A tyrosine on one β-strand of the target, touched by all three CDR loops of the starting nanobody, is the landmark of this site. The target is a DUF2129 domain-containing protein from Candidatus Izimaplasma, possibly only one domain of it, and the binder is a 123-residue VHH.

Target sequence: MIKRKSLIVHFRTPKAVKLIENISPVIYYNKKRRYAICYVNEQEQEAKTNELRAIKLVKRVEESLVITDEYQIDFDVK

Starting nanobody: QVQLVESGGGLAQAGGSLRLSCAASGRTISTYNMAWFRQPPGKEREFVAAGNADDGSTYYADSVKGRFTISRDNAKNTVYLQMNSLKPEDTAVYYCAAFRVDPYSPLIIYWYWGQGTQVTVSS

Backbone model:
Amino acid sequence: MIKRKSLIVHFRTPKAVKLIENISPVIYYNKKRRYAICYVNEQEQEAKTNELRAIKLVKRVEESLVITDEYQIDFDVK
Amino acid sequence: QVQLVESGGGLAQAGGSLRLSCAASGRTISTYNMAWFRQPPGKEREFVAAGNADDGSTYYADSVKGRFTISRDNAKNTVYLQMNSLKPEDTAVYYCAAFRVDPYSPLIIYWYWGQGTQVTVSS
């Protein structure tokens, strides 16, 4: 089973996005809420989290739950 | 309840082009972020490209920038990956994915995956 993790990288200004991209692939960016989602392998997660947190323009880094379609239930579509 | 079916894979020569399609059913894709991932032989699945449903922004892995283009046609409920300047290293099973961030918590991400289409690039 391939284990996949997403990191939620909260940033202070949009200038952070390029710095974040140098560390890990960004797959989604929300300008209004000021966060990026990075895709990481489980083996790299701790190292990438530490590198991201060292960026001055990064507020915090959180781990997300990845829900696969095999076990997915209806999500909120309202 | 979105179902994704990839097509357009096959055998290509190095330097050639292929266009992958991902047909969605069950729901319209207009509010979903759409992505392509790939799994090379004996390697973990890796990110290829994504399109942001909110503002139309696109994102690419460094290894494919300038060569691959993700696009969507909401009227056909279909996402494409145009692959140009193919290299043997692009050989992989390519997966279409849809994802949506929970409106109340960015910690919760819902993913829907296709079953994959094989791309083989010979040298």
């Amino acid at each position: 089973m391939i284990k996949r993790k997403s990191l939620i990288v909260h940033f202070r200004t949009p200038k952070a996005v390029k710095l974040i991209e140098n560390i890990s692939p960004v797959i989604y960016y929300n300008k209004k809420r000021r966060y990026a989602i990075c895709y990481v392998n489980e083996q790299e997660q701790e190292a990438k989290t530490n590198e991201l947190r060292a960026i001055k323009l990064v507020k915090r880094v959180e781990e997300s739950l990845v829900i696969t379609d095999e076990y997915q239930i209806d999500f909120d579509v309202k | 309840q979105v179902q994704l079916v990839e097509s357009g894979g096959g055998l290509a020569q190095a330097g050639g082009s292929l266009r992958l399609s991902c047909a969605a059913s069950g729901r319209t894709i207009s509010t979903y972020n759409m992505a392509w991932f790939r799994q090379p032989p004996g390697k973990e699945r890796e990110f290829v490209a994504a399109g942001n449903a909110d503002d139309g922004s696109t994102y690419y892995a460094d290894s494919v920038k300038g060569r691959f283009t993700i696009s969507r046609d909401n009227a056909k409920n279909t996402v494409y990956l145009q692959m140009n300047s193919l290299k043997p290293e692009d050989t992989a099973v390519y997966y279409c994915a849809a994802f949506r961030v929970d409106p109340y918590s960015p910690l919760i991400i819902y993913w829907y995956w296709g079953q994959g289409t094989q791309v083989t690039v010979s040298s």

Nothing here is measured in a laboratory: every structure is a prediction, and every effect is judged from the computed interface. Residues are numbered sequentially along each chain, without an antibody numbering scheme.

The tyrosine is target Tyr28. Binder CDR2 lies against it and its neighbours Ile27 and Tyr29, while part of CDR3 pairs with the target backbone around Leu65 and Ile67. Each trial mutates the working design, the best nanobody so far, and is compared with it.

Trial 1 pairs Asp55Glu in CDR2 with Phe99Leu in CDR3 and is expected to hurt badly. Phe99 rests on target Ile27 and Tyr28, whereas leucine reaches only Ile27, and Glu55 merely grazes target Tyr29 and Lys31. Binder Tyr59 also loses much of its hold on this strand. The missing aromatic ring is a plausible cause, though it is not tested alone. Neither mutation is kept.

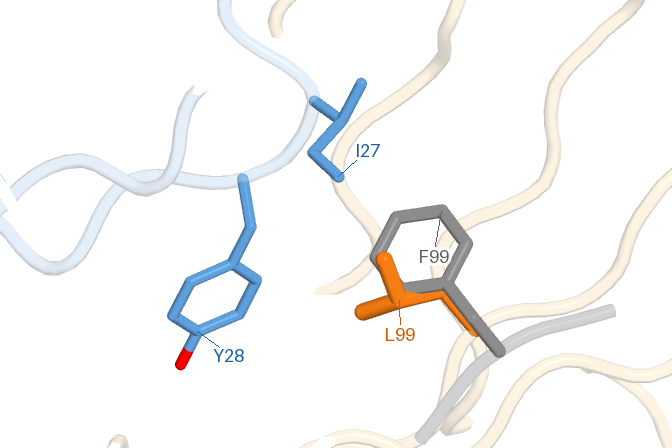
Phe99Leu beside target Ile27 and Tyr28, with the old side chain in gray, the new one in orange and target residues in blue. These views use one predicted model apiece and draw its polar contacts as dashes; some don't hold up in repeat predictions, and the text doesn't count them.

Trial 2 introduces Val101Ile and Ile108Phe in CDR3, which together are expected to help. Ile101 keeps valine's contact with target Tyr28 and extends to Ile37, while Phe108 adds target Leu65 to the existing contact with Ile67. Both larger side chains probably cover more hydrophobic surface, but their shares cannot be separated. Both enter the working design.

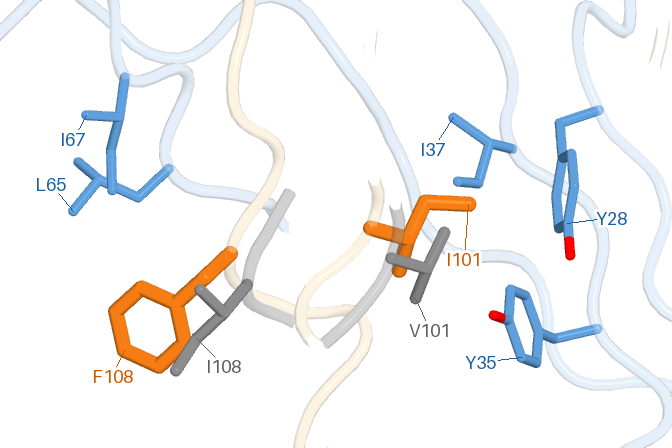
Val101Ile and Ile108Phe with target Tyr28, Ile37, Leu65 and Ile67.

In trial 3, the CDR3 mutations Pro103Val and Pro106His are expected to hurt. Position 103 only brushes target Arg33 with either side chain. Pro106 sits against target Ile8 and Tyr35, and histidine retains just Ile8. Removing two prolines may also loosen the loop, so both prolines stay.

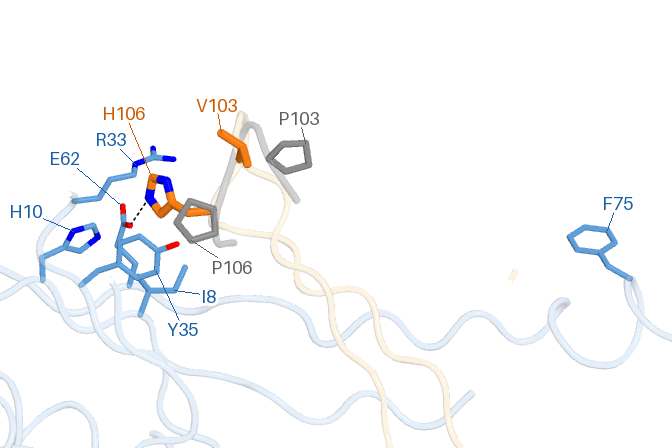
Pro103Val and Pro106His near target Ile8, Arg33 and Tyr35.

Trial 4 combines Tyr59Leu in CDR2 with Asp102Ser in CDR3, and the pair is expected to help. Leucine covers the same target stretch as tyrosine, Val26 to Tyr29, without the hydrogen bond to the Tyr29 backbone. Ser102 lightly touches target Arg33 and Phe75, where aspartate had no lasting contact. These contacts do not explain the gain. Both mutations are carried forward.

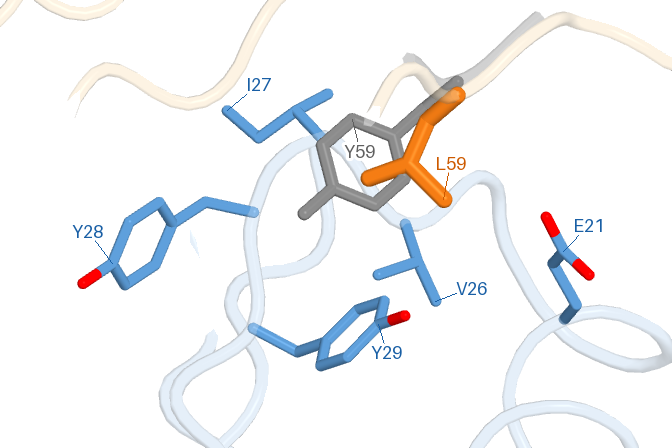
Tyr59Leu along target Val26, Ile27, Tyr28 and Tyr29.

Phe99Leu and Leu107Asp, both in CDR3, make up trial 5 and are expected to hurt severely. Leu99 again misses target Tyr28, and now hardly reaches Ile27. Asp107 preserves the backbone pairing with target Leu65 but puts a negative charge beside Glu62, on which leucine had packed. Lost packing and charge repulsion could each contribute, and both mutations are discarded.

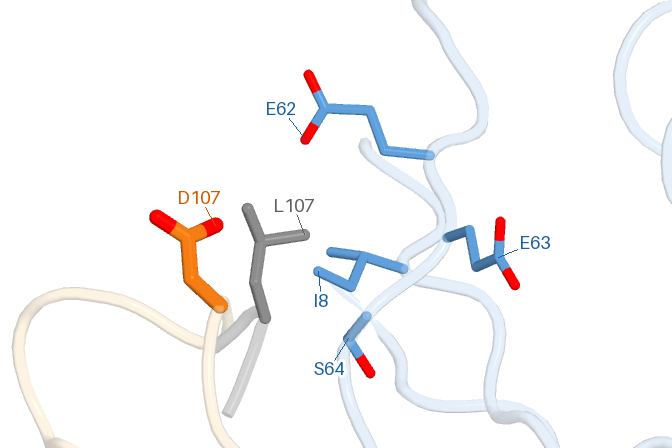
Leu107Asp next to target Ile8, Glu62, Glu63 and Ser64.

Trial 6 makes Leu107Arg alone, which is expected to help. Arginine still lies against target Glu62 and pairs with Leu65, and it adds a hydrogen bond to the Glu63 backbone. Elsewhere, binder framework Lys65 forms a salt bridge with target Glu21, while binder Pro103 leaves target Phe75. A long side chain that avoids repelling the glutamates plausibly suits this acidic spot. Arg107 joins the working design.

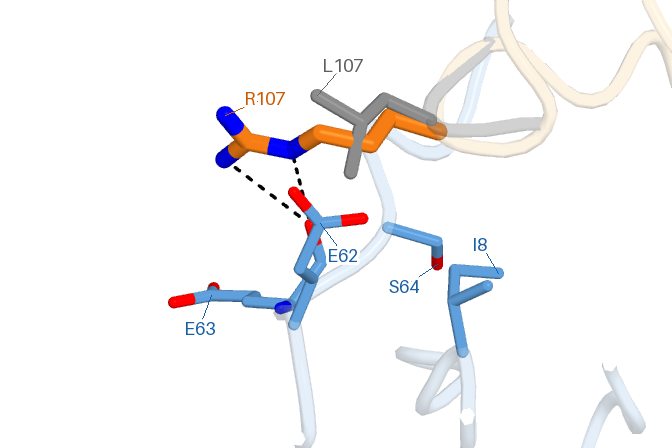
Leu107Arg next to target Ile8, Glu62, Glu63 and Ser64.

With Phe99Pro and Phe108Arg in CDR3, trial 7 is expected to hurt greatly. The phenylalanines had covered target Ile27 and Tyr28, and Leu65, respectively. The mutant cannot be placed on the target with confidence, so its contacts are unknown. Proline may distort the base of the loop, and arginine seems a poor partner for a hydrophobic surface. Neither is adopted.

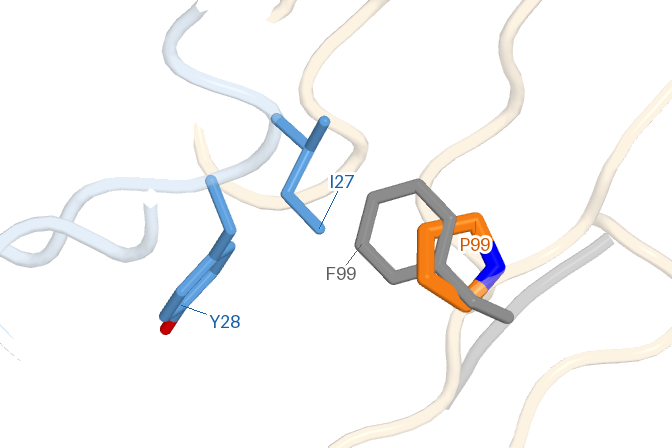
Phe99Pro with target Ile27 and Tyr28.

Trial 8, Tyr110Glu in CDR3, is expected to make little difference. Glutamate leans on target Phe75 as tyrosine does, which suggests that this contact does not need an aromatic ring. The working design keeps Tyr110.

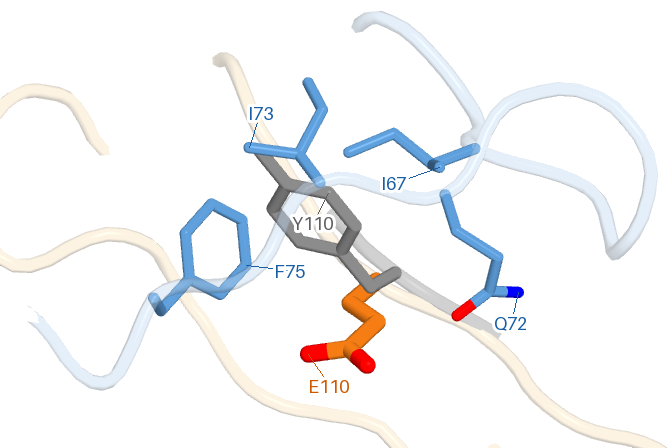
Tyr110Glu among target Ile67, Gln72, Ile73 and Phe75.

In trial 9, Ile109Arg and Tyr110Phe in CDR3 are together expected to hurt. Arg109 keeps isoleucine's contact with target Ile37, hydrogen-bonds to Ser6 and Ser64, and pairs with the Leu65 and Ile67 backbone. The ring at 110 shifts from target Phe75 to Ile67, and binder Arg107 loses its bond to target Glu63. The new polar contacts may not repay the cost of putting a charge against Ile37. The pair is set aside.

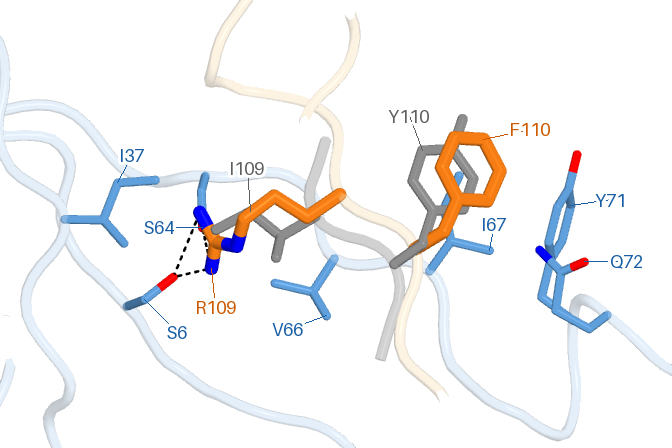
Ile109Arg and Tyr110Phe with target Ser6, Ile37, Ser64 and Ile67.

Trial 10 brings Pro106Ile and Ile109Phe into CDR3 and is expected to hurt heavily. Ile106 touches target Ile8 and Tyr35 just as proline does, and Phe109 keeps Ile37 while adding Ser64 and backbone pairing. However, binder Ile101 comes off target Ile37, and binder Arg107 off Glu62. The bulkier side chains may be displacing their neighbours, and neither is retained.

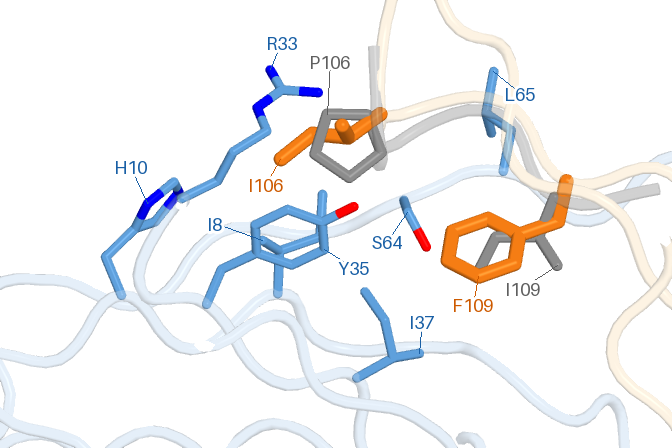
Pro106Ile and Ile109Phe facing target Ile8, Tyr35, Ile37 and Ser64.

Ile109His, on its own in trial 11, is expected to hurt. Histidine trades packing on target Ile37 for a hydrogen bond to Ser6, and the bridge from binder Lys65 to target Glu21 disappears. Taken with the arginine and phenylalanine variants, this suggests that a compact aliphatic side chain fits best here. Ile109 remains.

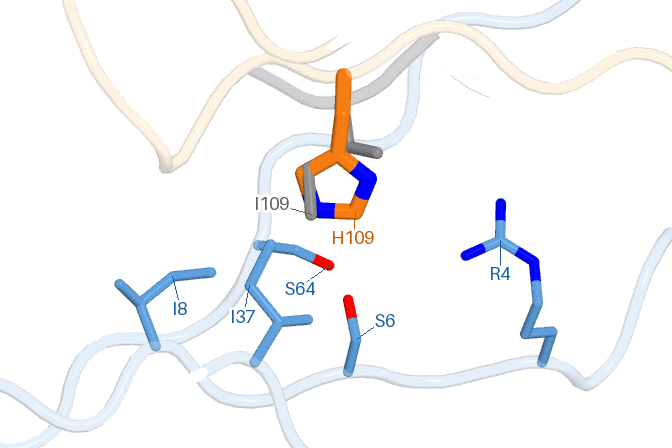
Ile109His near target Ser6, Ile8, Ile37 and Ser64.

For trial 12, Tyr112Phe at the end of CDR3 is expected to leave binding much as it is. Tyrosine has no persistent target contact in the working design, while phenylalanine touches target Asp69. Binder Ser102 and Pro103 also settle on target Phe75, without evident benefit. The hydroxyl appears dispensable, but the mutation is not taken up.

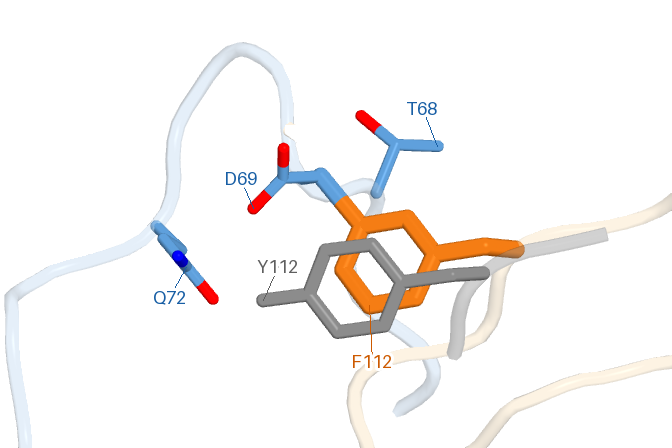
Tyr112Phe beside target Thr68, Asp69 and Gln72.

Trial 13 tests Trp111Phe in CDR3, which is expected to hurt. Tryptophan reaches target Ile27, whereas the smaller ring lies on Val66 and Thr68, with its backbone bonded to Ile67. The links from binder Lys65 to target Glu21 and from binder Arg107 to target Glu63 are also lost. The indole's longer reach is probably what matters, and Trp111 stays.

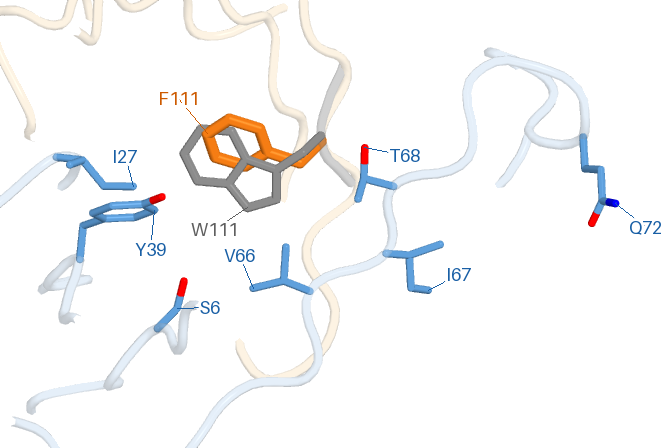
Trp111Phe with target Ile27, Val66, Ile67 and Thr68.

Trial 14 joins Asp54Asn in CDR2 to Tyr104Pro in CDR3, a combination expected to hurt. Asparagine maintains aspartate's hydrogen bond to target Tyr28. Pro104 gains a backbone hydrogen bond to target Arg33, where tyrosine had no stable contact, but binder Arg107 leaves target Glu62 and Glu63. A reshaped loop or a weaker bond from the neutral amide could be responsible. Both mutations are dropped.

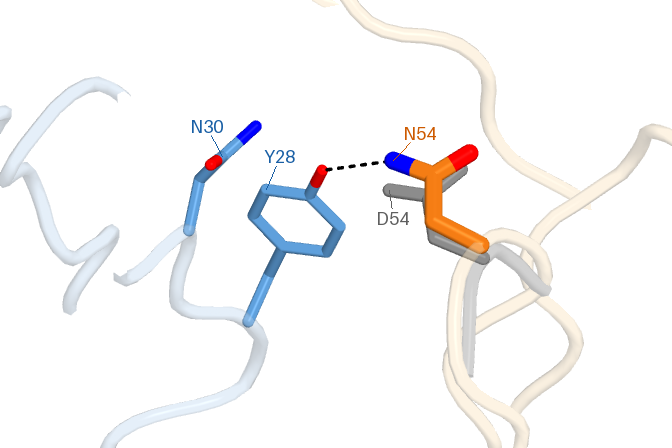
Asp54Asn beside target Tyr28 and Asn30.

In trial 15, Asn52Met in CDR2 and Tyr110Asn in CDR3 are expected to hurt. Methionine still packs against target Tyr28 but lacks asparagine's hydrogen bond to the Tyr29 backbone. Asn110 keeps target Phe75 and adds Gln72 and a bond to the Ile73 backbone. Since position 110 tolerates glutamate, the change at 52 is the likelier cause, though it is not isolated. The working design is unchanged.

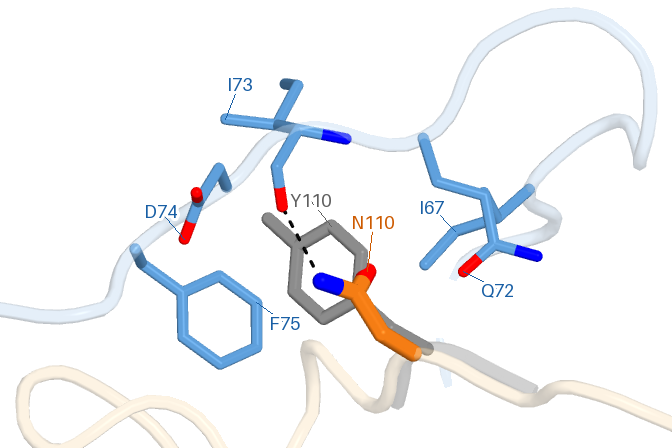
Tyr110Asn among target Gln72, Ile73 and Phe75.

Arg100Thr and Phe108Leu, the CDR3 mutations of trial 16, are expected to have little net effect. Threonine gives up arginine's salt bridge with target Asp76, and leucine takes over the contact with target Leu65. Unless the two effects cancel, neither the bridge nor the ring is essential. Arg100 and Phe108 are retained.

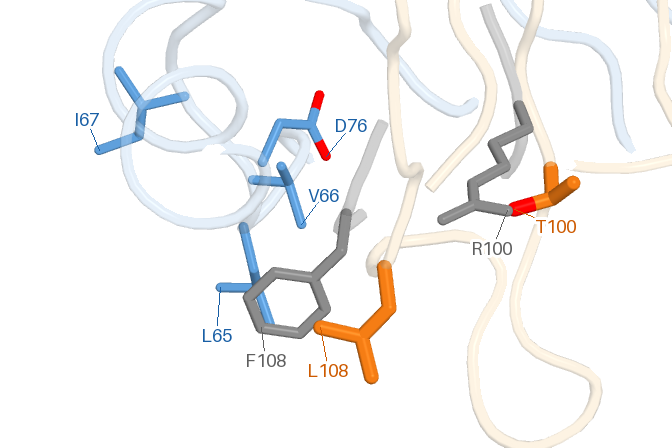
Arg100Thr and Phe108Leu with target Leu65, Ile67 and Asp76.

Trial 17, Arg107Ile, is expected to be roughly neutral. Isoleucine packs against target Glu62 and Leu65 and keeps the backbone pairing, but the bond to Glu63 goes, as does the bridge from binder Lys65 to target Glu21. A positive charge therefore seems unnecessary, with extra packing perhaps compensating. Arg107 stays in place.

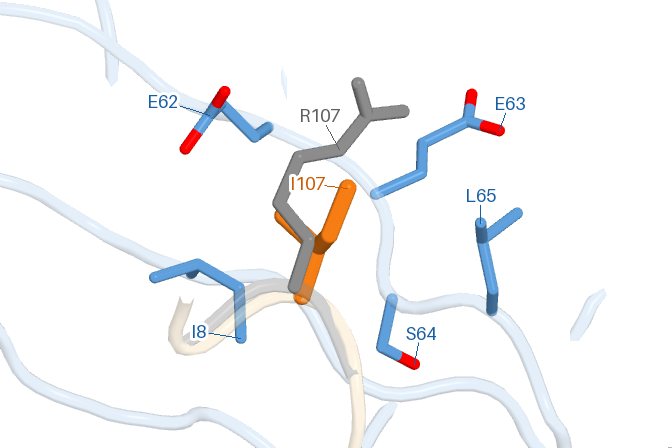
Arg107Ile against target Glu62, Glu63 and Leu65.

Trial 18 couples the CDR2 reversion Leu59Tyr with Pro106Leu in CDR3 and is expected to hurt sharply. Tyr59 regains its hydrogen bond to the target Tyr29 backbone but loses Val26, and Leu106 preserves proline's contacts with target Ile8 and Tyr35. The contacts hardly account for so large a loss. Every variant lacking Pro106 fares worse, hinting that proline shapes the loop, although each carries a second mutation. Neither change is kept.

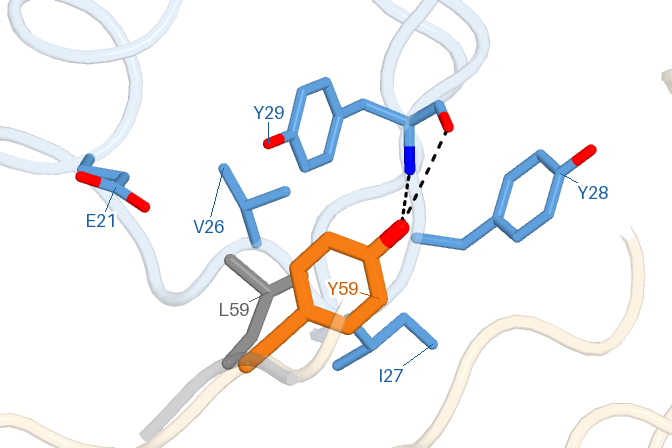
Leu59Tyr along target Val26, Ile27, Tyr28 and Tyr29.

In trial 19, the CDR2 mutations Asn52Asp and Leu59Ile are expected to hurt. Ile59 matches leucine's contacts from target Val26 to Tyr29. Asp52 scarcely touches target Tyr28 and loses the bond to the Tyr29 backbone, while binder Asp54 loses its own bond to Tyr28. Aspartate lacks the amide donor of asparagine and may also repel Asp54, which could unsettle this polar cluster. Both mutations are rejected.

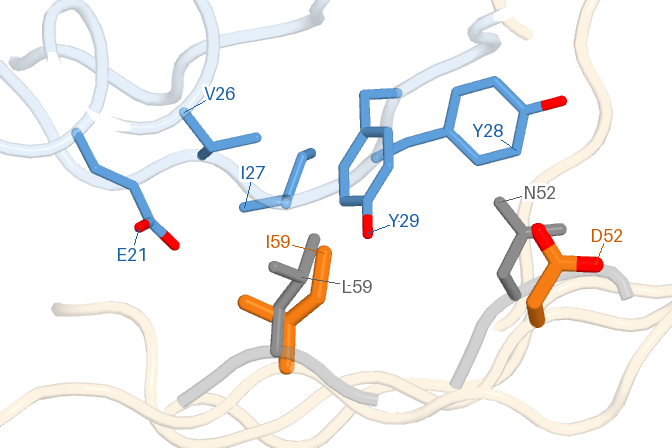
Asn52Asp and Leu59Ile along target Val26, Ile27, Tyr28 and Tyr29.

The best design overall comes from trial 6 and carries Tyr59Leu, Val101Ile, Asp102Ser, Leu107Arg and Ile108Phe. Its interface is modelled with confidence and is predicted to be far better than that of the starting nanobody.

Final nanobody: QVQLVESGGGLAQAGGSLRLSCAASGRTISTYNMAWFRQPPGKEREFVAAGNADDGSTLYADSVKGRFTISRDNAKNTVYLQMNSLKPEDTAVYYCAAFRISPYSPRFIYWYWGQGTQVTVSS

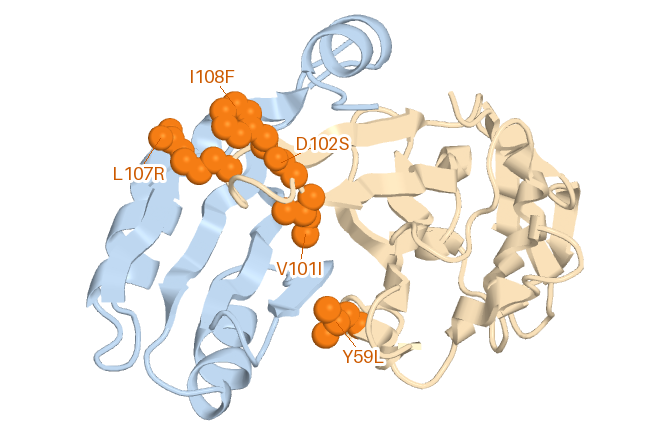
The final complex, with the target in pale blue, the binder in pale orange and side chains that differ from the start as orange spheres.

The predictions favor a binder that covers target Ile27, Tyr28 and Ile37 with well-fitted hydrophobic side chains: phenylalanine at binder position 99, tryptophan at 111, and isoleucine at 101 and 109. They also favor Leu59 along the same target strand, with Asn52 and Asp54 hydrogen-bonding to the target's Tyr29 backbone and to Tyr28. In CDR3, proline is preferred at 106 against target Ile8 and Tyr35, arginine or isoleucine at 107 beside Glu62, and phenylalanine or leucine at 108 on Leu65. The single mutations at 107, 109 and 111 give the firmest evidence, while the other preferences rest on paired changes.

Binder positions 110 and 112 appear tolerant, and the salt bridges to target Glu21 and Asp76 look optional. The predictions argue against smaller side chains at 99 or 111, replacing Pro106 or Asn52, an acid next to target Glu62, and polar or bulky residues at 109, even where these add hydrogen bonds.